A binder at this site faces a mixed chemical problem: it must cover greasy side chains without leaving nearby charges buried and unpaired. The target, a ricin B lectin domain-containing protein from Streptosporangiaceae, presents a leucine-rich N-terminal stretch beside strands bearing hydrophobic, acidic and basic residues.

Target sequence: MKLRQKLLAGAALLALGTLVPINTANASPLAGCSPITPQWMNFANNTPVHSSYSGSSDVIGYISTPKIIEASCISTAGNQWWKFDMGARYAYVYDGYRIPL

Starting binder, a helical miniprotein of 94 residues: MSEKEKRRIRKRIEKRLEKIEKRLEKLKKEVEKEKMDKDLRKELKEILSMFEDLARVLKRVPGEEEQFEENERRLLEMIREFFKYLEEVKRRRR

Predicted starting complex, target first:
Amino acid sequence: MKLRQKLLAGAALLALGTLVPINTANASPLAGCSPITPQWMNFANNTPVHSSYSGSSDVIGYISTPKIIEASCISTAGNQWWKFDMGARYAYVYDGYRIPL
Amino acid sequence: MSEKEKRRIRKRIEKRLEKIEKRLEKLKKEVEKEKMDKDLRKELKEILSMFEDLARVLKRVPGEEEQFEENERRLLEMIREFFKYLEEVKRRRR
């Protein structure tokens, strides 16, 4: 645990600045995805991840480690989802599973 | 800076990250091969997965060259710390 905490703290401090400051007019309540400055987020162990930002979309995997979030996505129902690169494809995780780093 | 020079910088960045990804793959194989506690092995594999995720994101969105250099330096430092820890684990078991 000591090593993981030390490395997570280091990774959280990495400046993963994206191409530009966020100067999109943040359409926060509207459905869709908005890029964000990549950042680590943590989720409950064995959290399902989906093919899209909708609870009805296919579950394509499960995660138990922090993931680097690249976009904020609001479903048509108004729910908050987070987009990350799963390696073979992008995946989406529901904000309700989010826990502290 | 010209578009041609920007492309050369990005190609260099991609090559550097590919080297890091290869190092991480070797470390993953080493962790699988070494005799160690199941919980420790799982933790080390998760850490390596996070390093792989970071390298992959940096490869796609490296940012400006100065920002990439800092992120690469920090990633390499974390990998060096991981390697030191793994060597210590091997020493205690052997």
């Amino acid at each position: 645990m000591k090593l993981r905490q030390k490395l997570l703290a280091g990774a959280a401090l990495l400046a993963l600045g994206t191409l530009v400051p966020i100067n999109t007019a943040n359409a926060s309540p509207l459905a869709g995805c908005s890029p964000i400055t990549p950042q680590w987020m943590n989720f409950a162990n064995n959290t399902p991840v989906h093919s899209s930002y909708s609870g009805s979309s296919d579950v394509i995997g499960y995660i138990s480690t922090p993931k680097i979030i690249e976009a904020s996505c609001i479903s048509t129902a108004g729910n908050q989802w987070w987009k990350f690169d799963m390696g073979a494809r992008y995946a989406y995780v529901y904000d309700g599973y989010r826990i502290p780093l | 800076m010209s578009e041609k020079e920007k492309r050369r910088i990005r190609k260099r960045i991609e090559k550097r990250l590919e080297k890091i990804e290869k190092r991480l793959e070797k470390l993953k194989k080493e962790v699988e091969k070494e005799k160690m506690d199941k919980d420790l092995r799982k933790e080390l594999k998760e850490i390596l997965s996070m390093f792989e995720d970071l390298a992959r994101v940096l490869k796609r969105v490296p940012g400006e060259e100065e920002q990439f250099e800092e992120n690469e330096r920090r990633l390499l430092e974390m990998i060096r710390e991981f390697f030191k820890y793994l060597e210590e684990v091997k020493r205690r078991r052997r």

All structures and binding outcomes here are computed predictions, with no experimental measurement behind them. Each design applies swaps to the parent, the best binder so far, and is compared with it.

## Design 1

E43R/R56Y/V57T is predicted to be strongly deleterious. In the parent, Glu43 lies against target Arg4, Arg56 pairs with target Asp85, and Val57 touches target Ile68. The variant cannot be placed reliably, so charge repulsion, a lost salt bridge and added polarity are only possible causes. The parent stays.

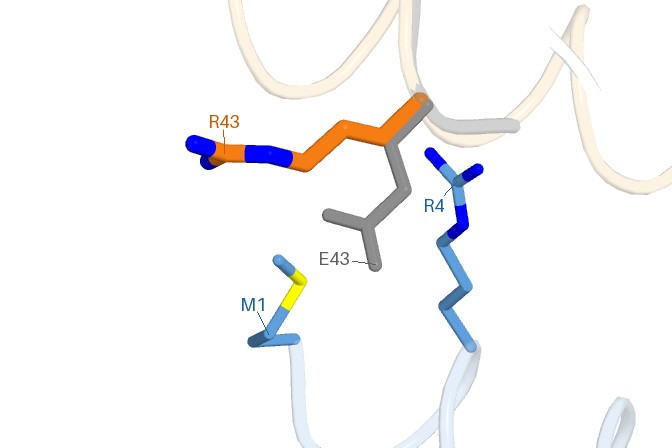
E43R overlaid on the parent's pose near target Met1 and Arg4, with the old side chain gray, the new one orange and target residues blue. Only one of the repeated predictions is pictured each time, with dashes for its possible hydrogen bonds; the text counts only contacts that most of the models share.

## Design 2

R74Y/M78Y is inferior by the score and is dropped. The parent's Arg74 rests on target Leu14, and its Met78 on target Leu7, Gly10 and Ala11. Rigid rings may fit here less easily than flexible chains, but their placement is too uncertain to tell.

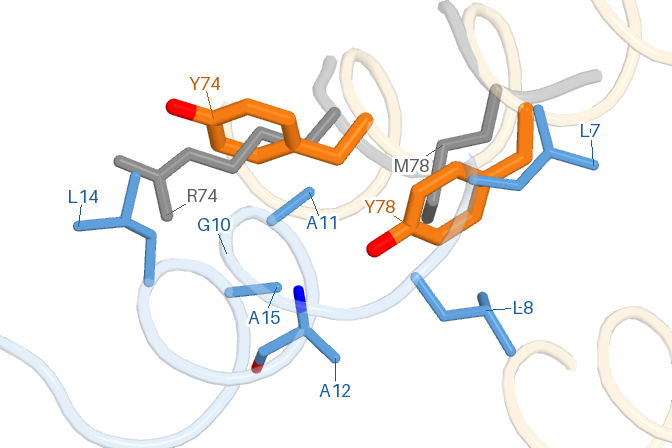
R74Y/M78Y near target Leu7, Gly10, Ala11 and Leu14.

## Design 3

With I47F/R60F, the design is far inferior by the score, and the parent stands. Binder Ile47 had nestled among target Leu3, Arg4 and Leu7, while binder Arg60 bridged target Glu70 and Asp85 and hydrogen-bonded to Tyr90. No dependable pose emerges, but phenylalanine cannot reproduce those polar bonds.

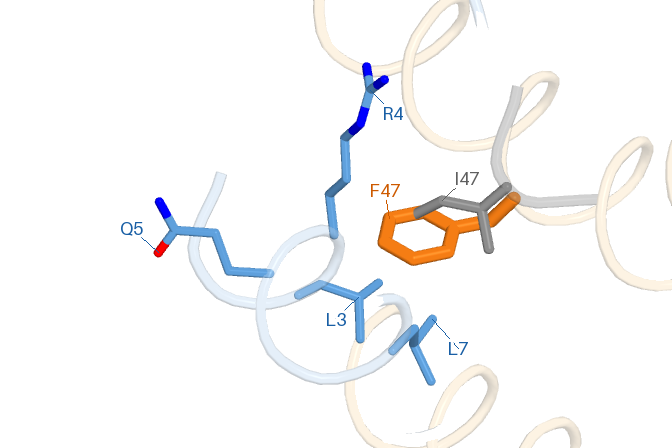
I47F overlaid on the parent's pose near target Leu3, Arg4 and Leu7.

## Design 4

M50L/R74E/M78L is predicted to be highly deleterious and is discarded. The parent's Met50 reaches target Leu8, Trp40 and Pro66, while its Arg74 and Met78 line the leucine-rich stretch. Without a trustworthy new pose, the loss cannot be traced to any one swap.

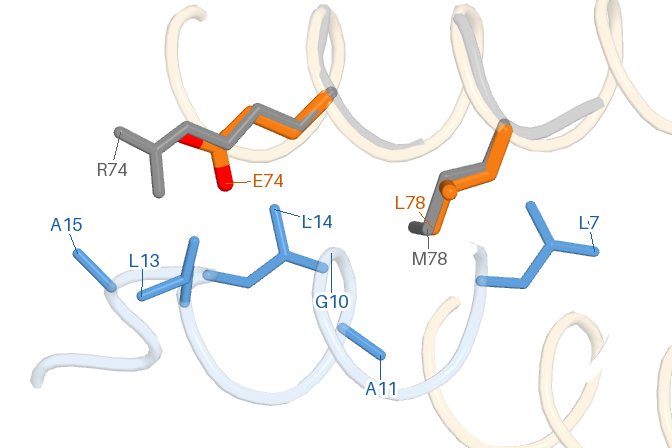
R74E/M78L overlaid on the parent's pose near target Leu7, Ala11 and Leu14.

## Design 5

The single swap E46D is superior by the score and gives the new parent. Shorter by one methylene, binder Asp46 keeps the contact with target Thr65 but loses glutamate's salt bridge to target Arg4. These contacts do not explain the gain.

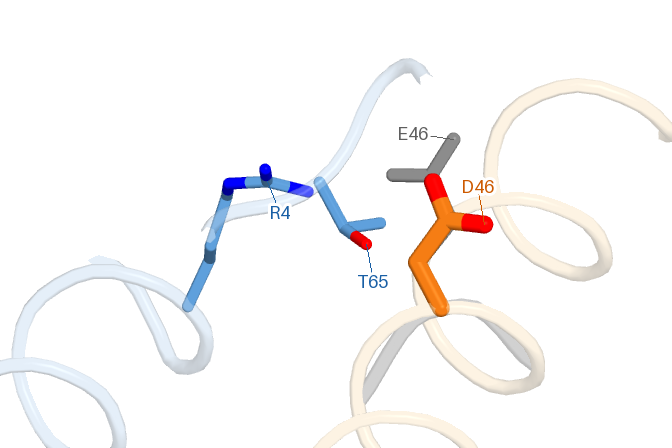
E46D beside target Arg4 and Thr65.

## Design 6

L54I/V57F/M78L is predicted to be beneficial and is carried forward. Where valine touched only target Ile68, binder Phe57 also covers target Pro38 and Glu70. Binder residue 54 trades target Leu16 and Ile68 for Ala11 and Trp40, and binder Leu78 settles on target Leu7 and Gly10. The broad ring plausibly buries more surface, although the three swaps share the result.

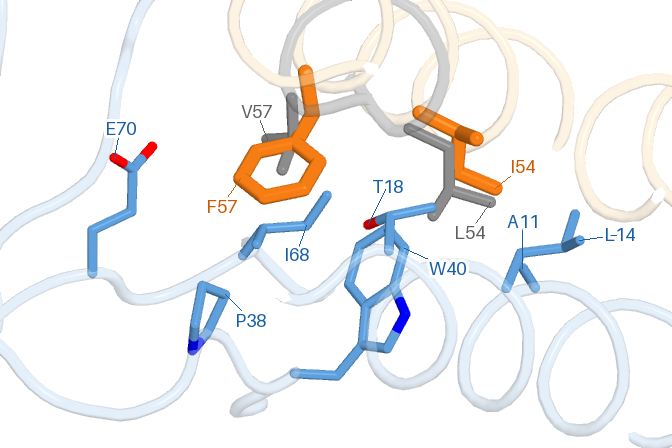
L54I/V57F among target Ala11, Pro38, Trp40, Ile68 and Glu70.

## Design 7

S49E/F51I is superior by the score and becomes the parent. Binder Ser49 scarcely reached the target, whereas Glu49 hydrogen-bonds to target Thr65 and pairs with target Lys67. Binder residue 51 touches target Leu7 before and after. The longer, charged side chain is an attractive explanation, but it is not tested alone.

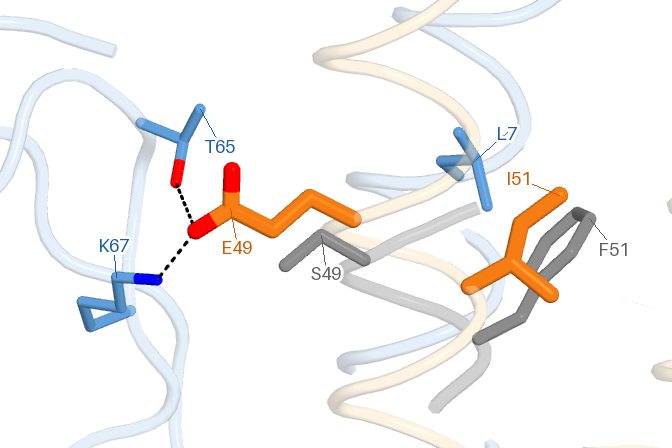
S49E/F51I with target Leu7, Thr65 and Lys67.

## Design 8

E21Q/K33R/I51F is predicted to be neutral, so the parent remains. Binder positions 21 and 33, on the first helix, make no lasting target contact. Binder Phe51 loses isoleucine's contact with target Leu7 and only grazes target Ala11, suggesting that little depends on this choice.

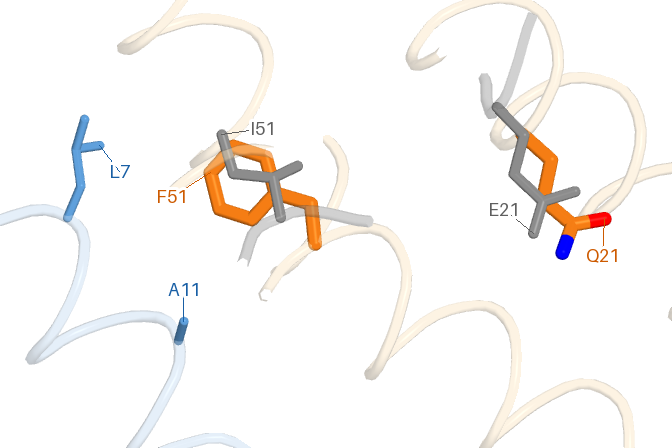
I51F and E21Q, shown with target Leu7 and Ala11.

## Design 9

M50I/I51F is level with the parent by the score and is not kept. Binder Ile50 retains methionine's contacts with target Leu8, Trp40 and Pro66 but loses Leu7, which binder residue 51 still touches. This patch appears to tolerate a branched hydrophobic side chain.

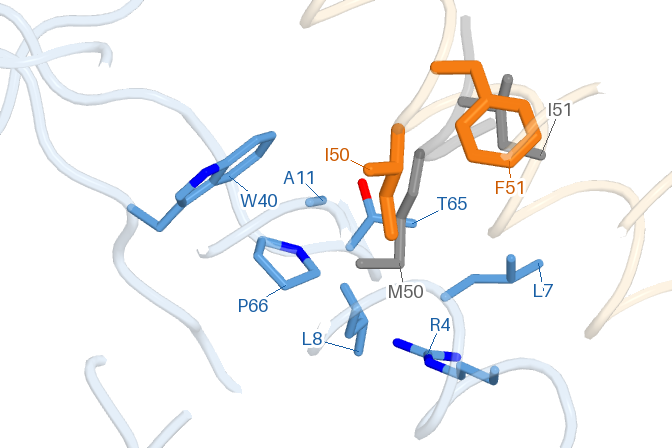
M50I/I51F among target Leu7, Leu8, Trp40 and Pro66.

## Design 10

The prediction for K6A/I51F/R74E is neutral, leaving the parent in place. Binder position 6 has no stable target contact either way. Binder Phe51 loses touch with target Leu7, and binder Glu74 merely brushes target Leu14, where arginine packed. Neither contact seems essential.

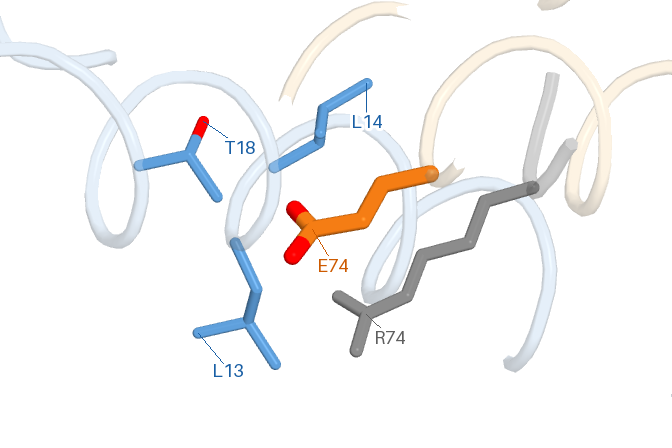
R74E near target Leu13, Leu14 and Thr18.

## Design 11

L40D/P62E/G63I is predicted to be beneficial, and all three swaps are adopted. The binder's loop residues Pro62 and Gly63 only skimmed target Thr18. Now Glu62 makes a backbone-to-backbone hydrogen bond with target Val20, and Ile63 leans on target Leu19. Binder position 40 stays out of contact, while binder Glu43 and Asp46 gain salt bridges to target Arg4.

Replacing proline frees a backbone NH, and replacing glycine with isoleucine adds hydrophobic surface. Either could help the two loops meet.

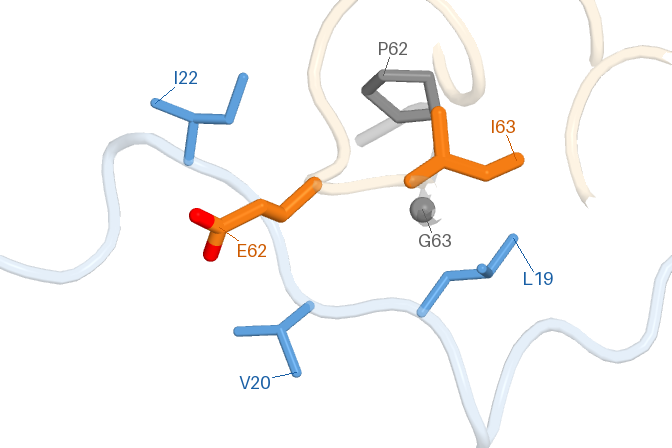
P62E/G63I near target Leu19, Val20 and Ile22, with the old binder overlaid on the new pose.

## Design 12

R8E/I51F is about equal by the score and is set aside. The charge reversal at binder position 8 lies outside the interface, and both side chains at binder position 51 meet target Leu7, consistent with little change.

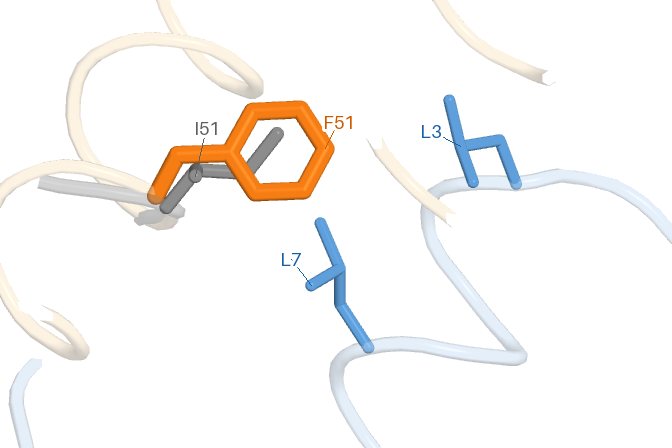
I51F beside target Leu3 and Leu7.

## Design 13

I51L/D53S/R56N is inferior by the score and is rejected. Binder Leu51 still meets target Leu7. Binder Ser53 touches target Trp40 but gives up aspartate's salt bridge to target Lys67, and binder Asn56 offers target Asp85 a hydrogen bond in place of a salt bridge. Losing these charge pairs is the likely cost.

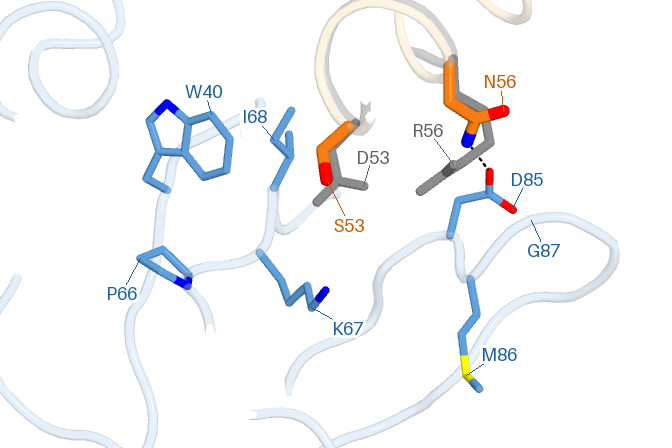
D53S/R56N with target Trp40, Lys67 and Asp85.

## Design 14

I51F/N71I/R74E is predicted to be neutral, and the parent is retained. Binder residue 51 stays on target Leu7, and binder Ile71 firms up a glancing contact with target Ala12. Where arginine rested on that alanine, binder Glu74 hydrogen-bonds to the target backbone at Ala11 and Ala12. Extra contacts need not bring a predicted gain.

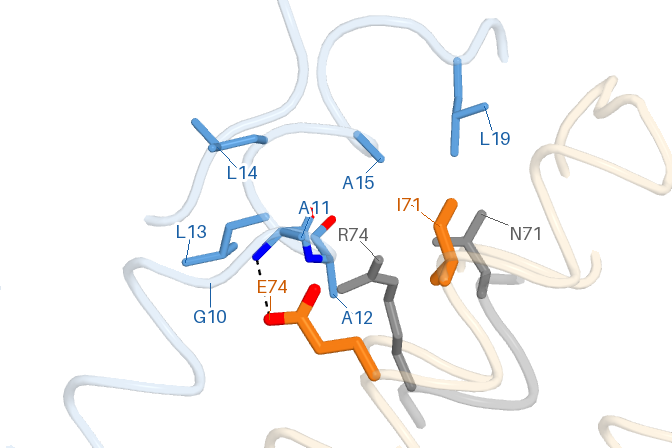
N71I/R74E along target Gly10, Ala11 and Ala12.

## Design 15

By the score, E43Q/I47K/E49D is far inferior, so it is dropped. Binder Asp49 preserves the pairing with target Lys67, but the pose shifts. Binder residues 43 and 46 lose their salt bridges to target Arg4, and binder Lys47 leaves the spot that isoleucine held on target Leu3 and Leu7. A positive charge probably suits neither those leucines nor the neighboring arginine, though that swap is not isolated.

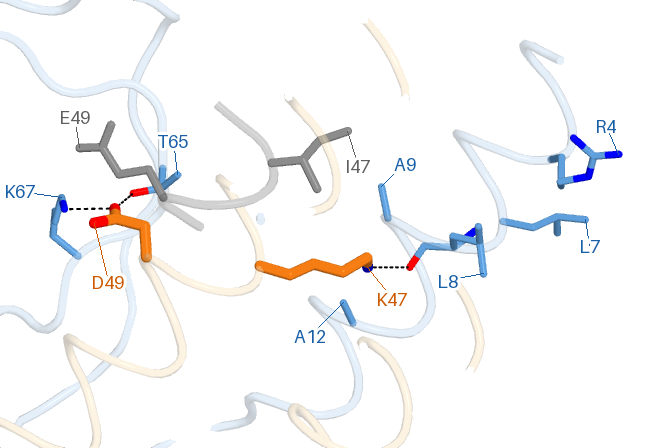
I47K/E49D with target Arg4, Leu7, Thr65 and Lys67.

## Design 16

I54T/E81D is predicted to be deleterious and is not adopted. Binder Thr54 only grazes target Trp40, which isoleucine packed against. Binder Asp81 keeps the salt bridge to target Lys6 but loses glutamate's packing against that lysine and target Leu3. Both smaller side chains may leave nonpolar surface uncovered.

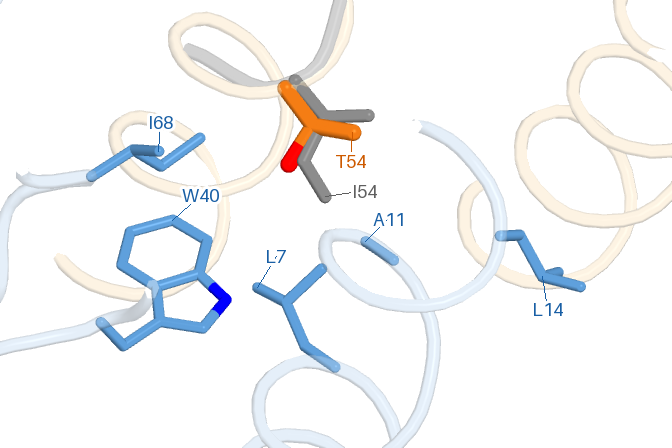
I54T near target Leu7, Ala11, Trp40 and Ile68.

## Design 17

D46E/F57V/N71T is inferior to the parent by the score. Binder Val57 holds target Pro38 and Ile68 but lacks the ring's reach to target Leu16 and Leu19. Binder Glu46 keeps aspartate's partners, and binder residue 71, once marginal, now touches target Ala15. Lost ring coverage may matter, but the design also undoes the favorable E46D.

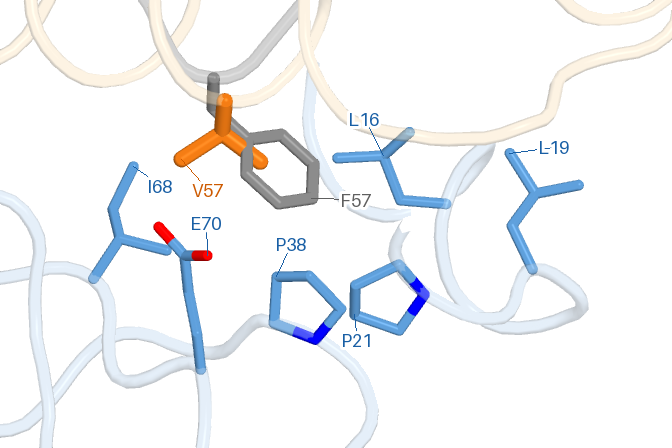
F57V among target Leu16, Leu19, Pro38 and Ile68.

## The resulting binder

Design 11 is the best overall, far superior to the start by the score, with a confidently predicted interface. It carries L40D/E46D/S49E/F51I/L54I/V57F/P62E/G63I/M78L.

Final sequence: MSEKEKRRIRKRIEKRLEKIEKRLEKLKKEVEKEKMDKDDRKELKDILEMIEDIARFLKRVEIEEEQFEENERRLLELIREFFKYLEEVKRRRR

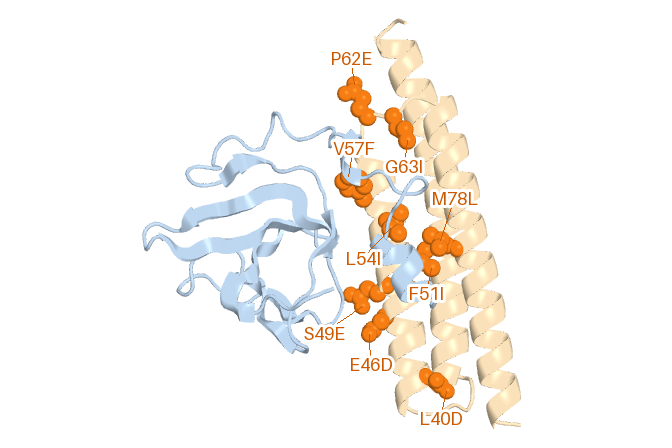
The whole final complex, with the target pale blue, the binder pale orange and side chains that differ from the start as orange spheres.

The predictions favor a hydrophobic stripe on the binder's second helix: Ile47 against target Leu3 and Leu7, Met50 or Ile50 together with Ile54 against target Trp40, and Phe57 spanning target Leu19, Pro38 and Ile68. Matched charges border it, with binder Glu43 and the short Asp46 facing target Arg4, binder Glu49 and Asp53 facing target Lys67, and binder Arg56 and Arg60 facing the target's acidic Glu70 and Asp85 patch. At the edges, they favor a binder loop with backbone pairing at 62 and a hydrophobic side chain at 63, plus binder Leu78 and Glu81 along the target's N-terminal helix.

Binder position 51 accepts isoleucine or phenylalanine, and 74 can take either charge. Judging from combined swaps, the changes to avoid are positive charge at binder positions 43 or 47, removal of the charges at 53, 56 and 60, and smaller or polar side chains at 54 and 57.